How do you grip a surface that is greasy in the middle and charged at the rim? Our site on ErpA, an iron-sulfur cluster insertion protein from Francisella tularensis, offers aromatic side chains on beta strands, backbone groups available for hydrogen bonding, and acidic residues at the end of a neighboring helix. A nanobody has to meet this mixed chemistry with its three binding loops, the CDRs.

Here is the target: MSEVVQSVDPINFTEAASLKVKELIEEEGDNSLSLRVYITGGGCSGFQYAFAFDNEVKEDDMVITKNGVRLLVDSMSFQYLVGADVDYKDDVEGAYFVIRNPNAKTTCGCGSSFSV

And here is our starting nanobody: QVQLQESGGGLVQAGGSLRLSCTTSGFSISSNVLSWFRQAPGEEREFVGAIDTLINRIDYADSVKGRFTISRDNAKNTFYLQMNSLKTEDTAVYYCAAGRVHPEYAGRPEEWEYWGQGTQVTVSS

Structure prediction before any mutation:
Amino acid sequence: MSEVVQSVDPINFTEAASLKVKELIEEEGDNSLSLRVYITGGGCSGFQYAFAFDNEVKEDDMVITKNGVRLLVDSMSFQYLVGADVDYKDDVEGAYFVIRNPNAKTTCGCGSSFSV
Amino acid sequence: QVQLQESGGGLVQAGGSLRLSCTTSGFSISSNVLSWFRQAPGEEREFVGAIDTLINRIDYADSVKGRFTISRDNAKNTFYLQMNSLKTEDTAVYYCAAGRVHPEYAGRPEEWEYWGQGTQVTVSS
């Protein structure tokens, strides 16, 4: 028996999120794409999460791979996202990506804005 | 290739309401932000609001907050601008746009890759 030796990913790219990203990239037909998550100013709590599909991986990006797809976080945004979950929900309230961020002191109702 | 078509414009009395539709075809996930702009005669295109379809974030220009609402219907490939409490200064040609636009640059028309042809909204007093 061996113990499971796995470094803790600084951001949890969930099974649901990675599979949805895979689906979207396959529908697009462009396997060079990755999902980029970043933080920008604004929103009801002072910061906003944003997502974009990006065909470039920069030298200082944090790259997290799951189910054959990549989640990218630039070095500036990374400090705000350590320990966060990047997830996908598909329920009666809607279908979209969500971020659950333990560093946030407040979160707007939709989960797209936060404060530290 | 992404194509956008606006509809629902018309003449409405001040204080009234109107709903615009933007139907999309050839959608690409690399154009995941959808927006409304407007242009009055002799003016530059002005940002009205945008929706980031991946995280369901909606932003509005200060001039329309509380009066205008953006929504979408993925099954119909359509997004909407519900305009309430209309004012004469809301008179303009309204355009929908799509792109891979960072939120801090959303107000710049040159940052948007795909545009509709526009629909006229006229608000009379």
């Amino acid at each position: 028996m061996s113990e499971v030796v796995q470094s803790v990913d600084p951001i949890n790219f969930t099974e649901a999120a990675s599979l949805k990203v895979k689906e979207l990239i396959e529908e697009e037909g462009d396997n060079s794409l990755s999902l980029r998550v970043y933080i920008t100013g604004g929103g009801c709590s002072g910061f906003q999460y944003a997502f974009a599909f990006d065909n470039e991986v920069k030298e200082d990006d944090m790259v997290i791979t799951k189910n054959g797809v990549r989640l990218l976080v630039d070095s500036m945004s990374f400090q705000y996202l350590v320990g966060a979950d990047v997830d996908y929900k598909d329920d009666v309230e809607g279908a979209y990506f969500v971020i659950r961020n333990p560093n946030a002191k407040t979160t707007c109702g939709c989960g797209s804005s936060f404060s530290v | 290739q992404v194509q956008l078509q606006e509809s629902g414009g018309g003449l409405v009395q001040a204080g009234g309401s109107l709903r615009l539709s933007c139907t999309t075809s050839g959608f690409s996930i690399s154009s995941n932000v959808l927006s409304w702009f407007r242009q009055a005669p002799g003016e530059e295109r002005e940002f009205v609001g945008a929706i980031d379809t991946l995280i369901n974030r909606i932003d509005y220009a200060d001039s329309v907050k509380g009066r205008f609402t953006i929504s979408r219907d993925n099954a119909k490939n359509t997004f909407y601008l519900q305009m309430n409490s209309l004012k004469t200064e809301d008179t303009a040609v309204y355009y929908c746009a799509a792109g891979r636009v960072h939120p801090e640059y959303a107000g710049r028309p040159e940052e948007w890759e795909y545009w509709g042809q526009g629909t006229q909204v006229t608000v009379s007093s």

Nothing here is measured in a lab: every structure and every outcome is a computer prediction. Residues are numbered sequentially along each chain, not by an antibody scheme, and substitutions are always in the binder.

## Trial 1: Three polar residues

We begin with Asn56 to Val and Asp59 to Tyr in CDR2, plus Arg100 to Met in CDR3. Asn56 rests on target Tyr96, while Asp59 and Arg100 hydrogen-bond to target Gln48 and the Phe53 backbone, respectively. Predicted binding is far weaker, so we keep the starting design. No reliable pose emerges, and we can only suspect that those hydrogen bonds matter.

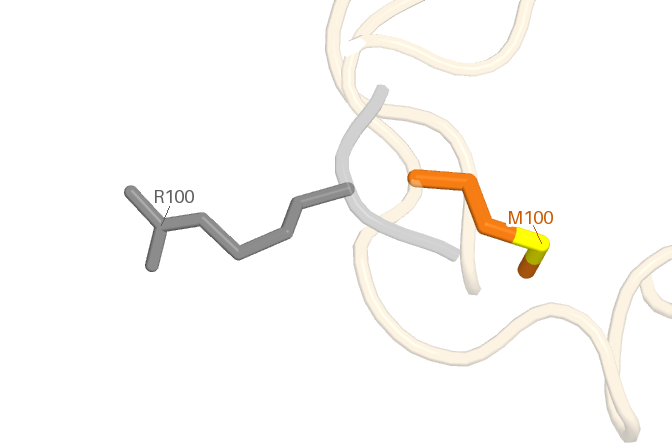
Arg100 to Met, with the old binder laid onto the new pose; in close-ups, old side chains are gray, new ones orange and any target residues blue. Only one of the repeated predictions is pictured each time, with dashes for its possible hydrogen bonds; only those that persist from model to model count as bonds in the text.

## Trial 2: Two small side chains

Next come Val33 to Ala and Thr53 to Val, where neither original steadily touches ErpA. The pair is predicted to be neutral and is dropped. Neither replacement makes steady contact, although binder Ser31 takes over Ser28's hydrogen bond to target Glu28, perhaps an even trade.

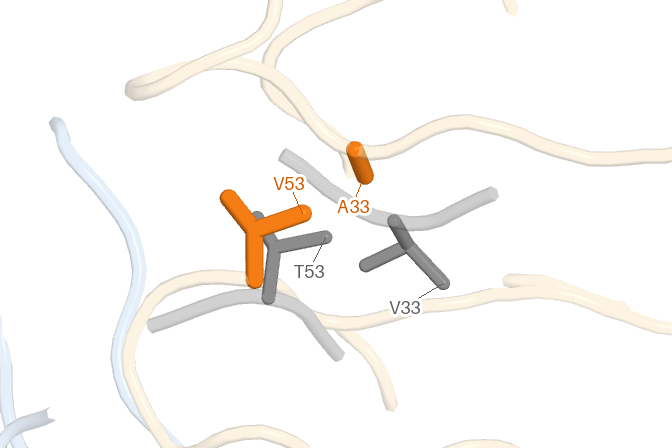
Thr53 to Val and Val33 to Ala.

## Trial 3: All three loops

Now take Ser30 to Arg, Thr53 to Val and Ala106 to Glu. Ser30 grazes target Glu28; the others have no steady partner. The modelled interaction gets stronger, and all three carry forward. Arg30 forms a salt bridge with target Asp30, Val53 brushes target Ala95 and Tyr96, and Glu106 stays free. Charge pairing at the acidic rim is the likeliest explanation, though it isn't isolated.

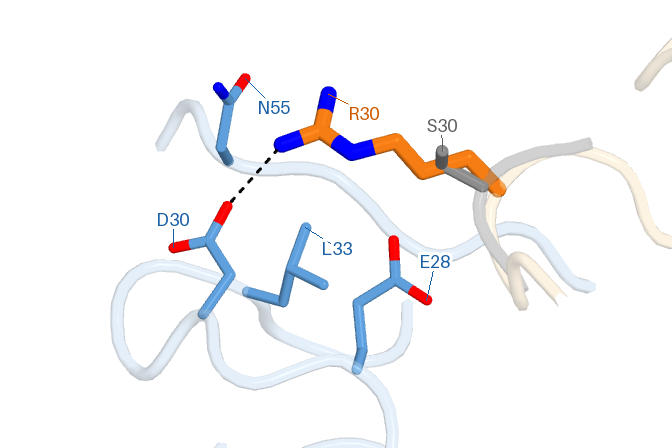
Ser30 to Arg, with target Glu28, Asp30, Leu33 and Asn55.

## Trial 4: Along CDR3

Gly107 to Ser and Glu113 to Asp alter residues with no lasting target contact. Predicted binding is about the same, and we keep neither. Both positions remain off the interface, which may explain the indifference despite some rearranged contacts elsewhere.

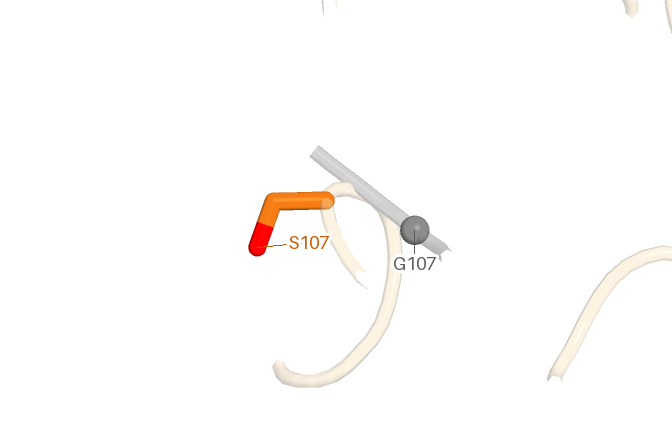
Gly107 to Ser.

## Trial 5: Larger rings

Consider Phe27 to Tyr with His102 to Trp. Phe27 skims target Glu28, while His102 hydrogen-bonds to target Tyr38 and lies against Ala50. This is expected to hurt. Tyr27 reaches target Leu24, but Trp102 finds no steady partner, the pose shifts, and the binder loses Arg30's salt bridge and Arg100's hydrogen bond. Tryptophan may be too bulky here.

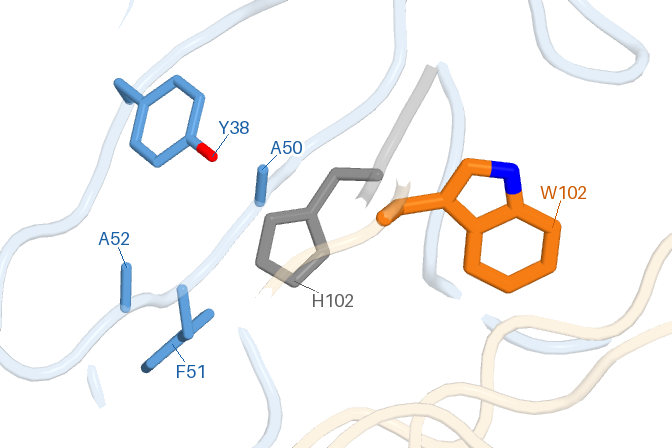
His102 to Trp, with target Tyr38, Ala50, Phe51 and Ala52.

## Trial 6: Positions 30 and 107

What about Arg30 to Ser with Gly107 to Tyr? Arg30 pairs with target Asp30, and Gly107 has no regular contact. The combination is predicted to be deleterious. Neither new residue engages ErpA, and the binder shifts, taking its Leu54 off target Phe51. That fits a useful role for the salt bridge.

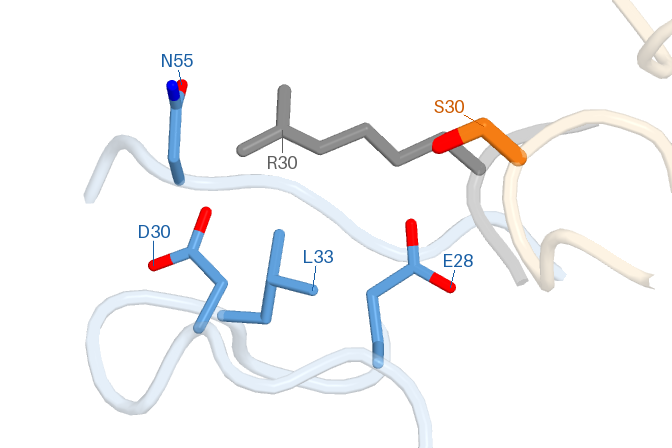
Arg30 to Ser, with target Glu28, Asp30, Leu33 and Asn55.

## Trial 7: Tyrosine and isoleucine

Arg30 to Tyr and His102 to Ile replace the partner of target Asp30 and that of target Tyr38 and Ala50. Predicted binding is probably weaker. In a shifted pose, Tyr30 only brushes target Glu28, Ile102 holds nothing steadily, and binder Lys76 approaches target Lys20. Lost contacts and repulsion could both contribute.

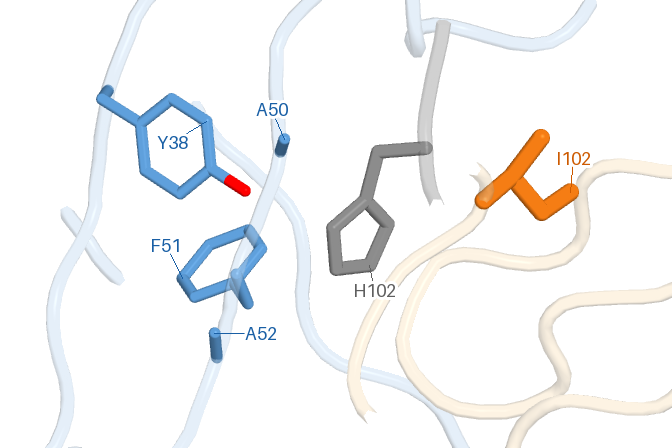
His102 to Ile, with target Tyr38, Ala50, Phe51 and Ala52.

## Trial 8: Two hydroxyls

Now we try His102 to Tyr and Glu104 to Ser. The histidine contacts target Tyr38 and Ala50; the glutamate leans on target Gln48. These substitutions are expected to reduce affinity. Tyr102 lies against target Tyr38 and Thr40, and Ser104 hydrogen-bonds with target Gly41 and Gln48. Locally that looks reasonable, but binder Arg30 loses its salt bridge, so the cost may arise elsewhere.

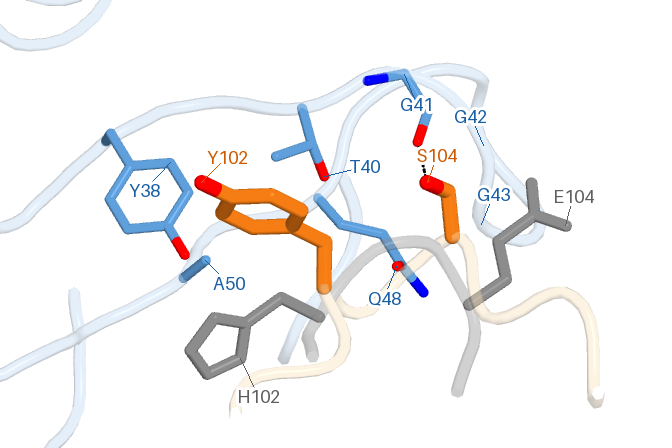
His102 to Tyr and Glu104 to Ser, with target residues including Tyr38, Thr40, Gly41 and Gln48.

## Trial 9: Positions 31 and 112

Here we have Ser31 to Leu and Trp112 to Tyr, neither starting in steady contact with ErpA. Predicted binding is far stronger, making this the best design so far. Yet neither replacement makes steady contact either. Elsewhere, binder Ile55 gains packing against target Tyr49 and Ser112, and His102 trades target Ala50 for Thr40. The loops may settle differently, but the contacts don't explain so large a gain.

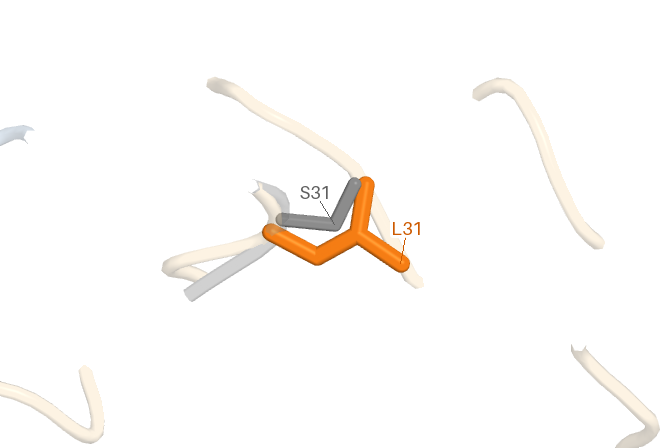
Ser31 to Leu.

## Trial 10: Alanine and threonine

Val33 to Ala returns, now with Pro109 to Thr; both originals lack a steady target partner. The pair is expected to help slightly, and we keep both. The new residues also stay off the target, so contacts offer no explanation.

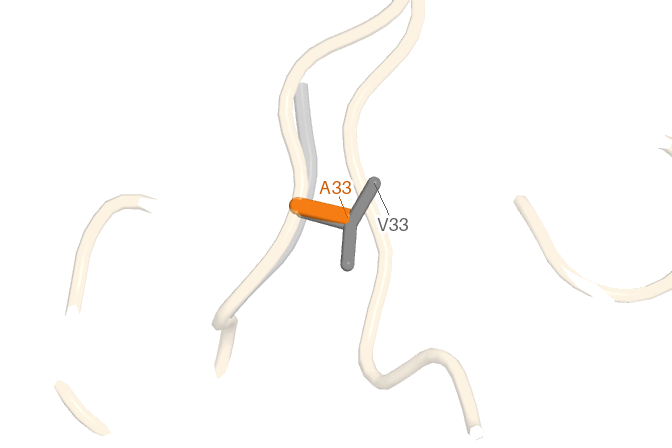
Val33 to Ala.

## Trial 11: Over the strands

Take Ile55 to Leu, His102 to Tyr and Glu104 to Pro. In the best design so far, Ile55 touches target Tyr49 and Phe51, His102 rests on target Tyr38 and Thr40, and Glu104 hydrogen-bonds to target Thr40 and the Gly41 backbone. The modelled interaction gets much weaker. Leu55 meets target Ala50 and Phe51, Tyr102 retains only Tyr38, and Pro104 touches Thr40. Proline cannot reproduce glutamate's side-chain hydrogen bonds, plausibly part of the cost.

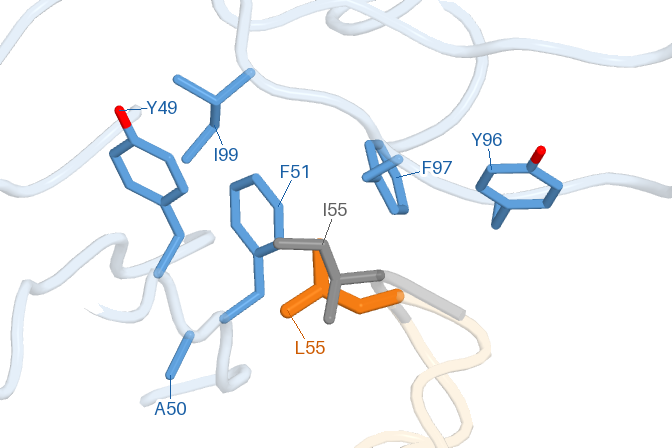
Ile55 to Leu, with target residues including Tyr49, Ala50 and Phe51.

## Trial 12: Redistributing bulk

Next are Ser28 to Ile, Leu54 to Trp and His102 to Ser. Ser28 hydrogen-bonds to target Glu28, and His102 sits on target Tyr38 and Thr40. Leu54 nestles against target Phe51 and Phe53, bonding backbone to backbone with Phe97. Predicted binding is weaker. Trp54 keeps that bond and touches target Leu24, Phe53 and Phe97, while Ser102 hydrogen-bonds to Tyr38. But Ile28 merely packs against Glu28, and binder Arg57 releases target Gln48, so lost hydrogen bonds may outweigh the gains.

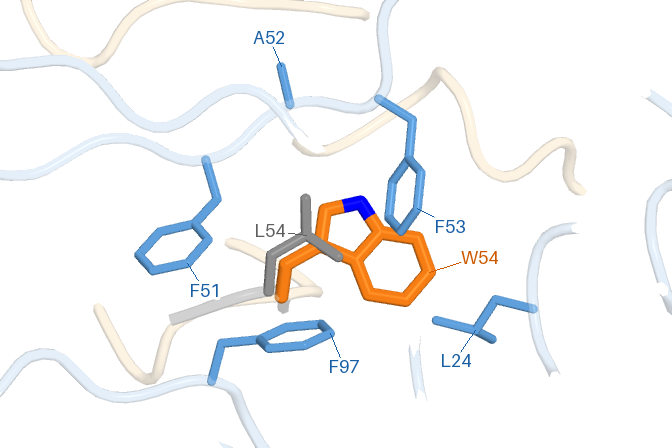
Leu54 to Trp, with target Leu24, Phe51, Ala52, Phe53 and Phe97.

## Trial 13: Positions 28, 54 and 100

Leu54 to Trp now accompanies Ser28 to Val and Arg100 to Asn. Leu54 lies on the target's phenylalanines, while Ser28 and Arg100 bond to target Glu28 and the Phe53 backbone. This set is predicted to be strongly deleterious. Trp54 spreads across target Leu24, Phe51, Phe53 and Phe97, but Val28 hardly reaches Glu28 and Asn100 has no steady contact. Broader packing apparently cannot replace those polar links.

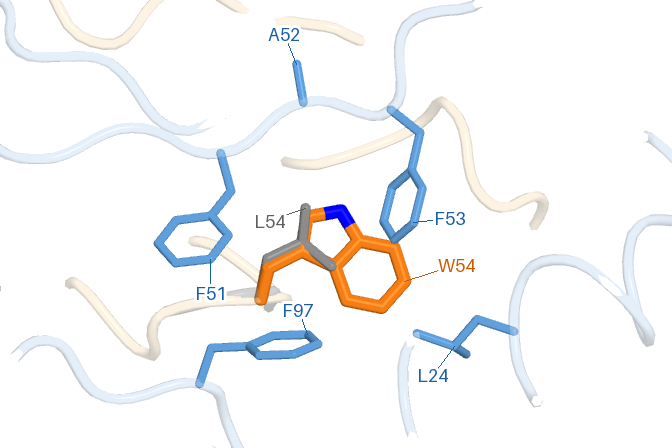
Leu54 to Trp beside target Leu24, Phe51, Ala52, Phe53 and Phe97.

## Trial 14: Serine and arginine

Ser28 to Tyr comes with Arg57 to Leu. Ser28 bonds to target Glu28, and Arg57 to target Gln48 and the Tyr49 backbone. The pair is expected to reduce affinity sharply. Tyr28 just grazes Glu28, and Leu57 touches target Cys110 instead. Losing hydrogen bonds in two loops at once is the likely reason.

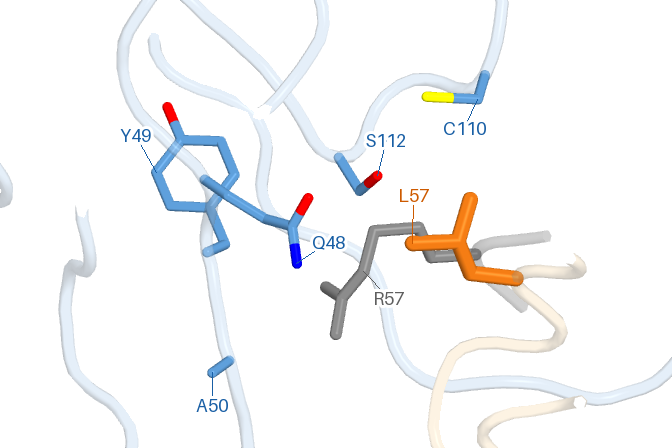
Arg57 to Leu, with target residues including Gln48, Tyr49 and Cys110.

## Trial 15: Smaller side chains

With Arg30 to Ser and His102 to Pro, we replace an arginine now bridging target Glu28 and Asp30, and a histidine lying on target Tyr38 and Thr40. The modelled interaction weakens. Ser30 has no stable partner, and Pro102 scarcely meets Tyr38. Either loss could account for it.

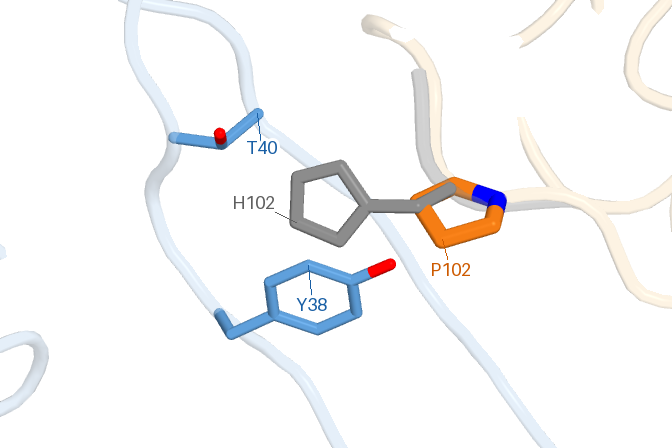
His102 to Pro, with target Tyr38 and Thr40.

## Trial 16: Two tryptophans

Consider Leu54 to Trp with Pro103 to Trp. Leu54 contacts the target's phenylalanines, and Pro103 fits against target Tyr38, Thr40 and Ala50. The substitutions are expected to hurt. Trp54 again packs broadly, but Trp103 lies on target Gly42 and Gly43, while binder His102 loses Tyr38 and Glu104 loses its bond to Thr40. Extra bulk may unseat CDR3.

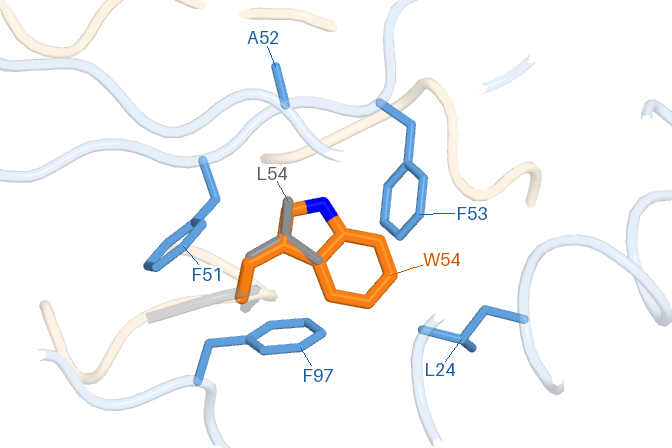
Leu54 to Trp near target Leu24, Phe51, Ala52, Phe53 and Phe97.

## Trial 17: Beside the helix

Now take Ile29 to Phe, Asn32 to Glu and Gly107 to Thr. Ile29 sits among target Leu24, Ile25, Glu28, Leu33 and Phe53; Asn32 brushes target Phe51; Gly107 has no steady partner. Predicted binding is far weaker. Phe29 touches only target Leu24 and Glu27, and Thr107 stays free. Glu32 meets target Ala52 and bonds to the Phe53 backbone, while binder Arg100 and Ser28 lose their hydrogen bonds. A flat ring may fit this hollow less well than branched isoleucine.

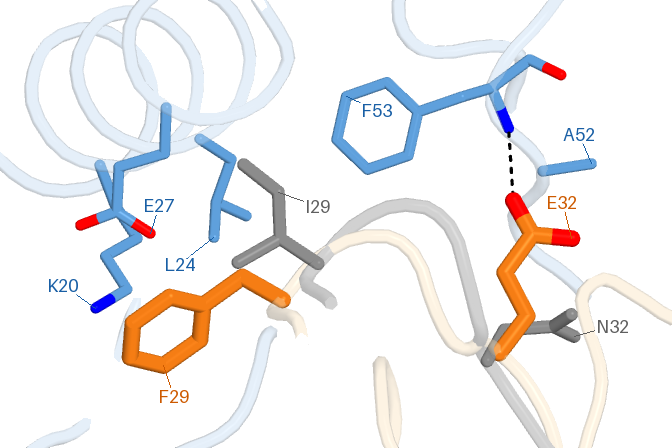
Ile29 to Phe and Asn32 to Glu, with the old binder laid onto the new pose beside target Lys20, Leu24, Glu27, Ala52 and Phe53.

## What ErpA asks of a binder

The best design overall comes from trial 10, with predicted binding far stronger than at the start and a confidently modelled interface. It carries Ser30 to Arg, Ser31 to Leu, Val33 to Ala, Thr53 to Val, Ala106 to Glu, Pro109 to Thr and Trp112 to Tyr.

Here is its sequence: QVQLQESGGGLVQAGGSLRLSCTTSGFSIRLNALSWFRQAPGEEREFVGAIDVLINRIDYADSVKGRFTISRDNAKNTFYLQMNSLKTEDTAVYYCAAGRVHPEYEGRTEEYEYWGQGTQVTVSS

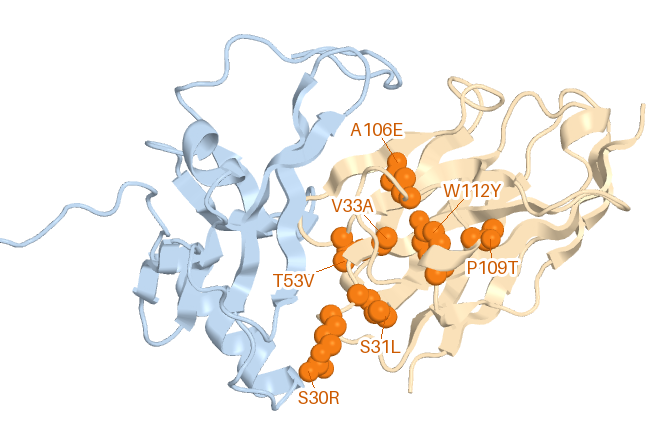
The final complex, with the target pale blue, the binder pale orange and substituted side chains as orange spheres.

So what do the predictions favor? In CDR1, they favor a small hydrogen-bonding residue at 28, a branched hydrophobic one at 29, and a positive charge at 30 facing target Glu28 and Asp30. In CDR2, they favor aliphatic side chains at 54 and 55 over the target's aromatics, with Arg57 donating hydrogen bonds. In CDR3, they favor Arg100 reaching the target backbone, the compact His102 and Pro103 rings against target Tyr38 and Thr40, and a hydrogen-bond acceptor at 104.

They discourage trading polar links for greasy bulk, or enlarging side chains that already fit. Substitutions always came in groups, so these preferences remain inferences. And do look beyond the contacts: the largest predicted gain comes from Leu31 and Tyr112 together, and neither steadily touches ErpA.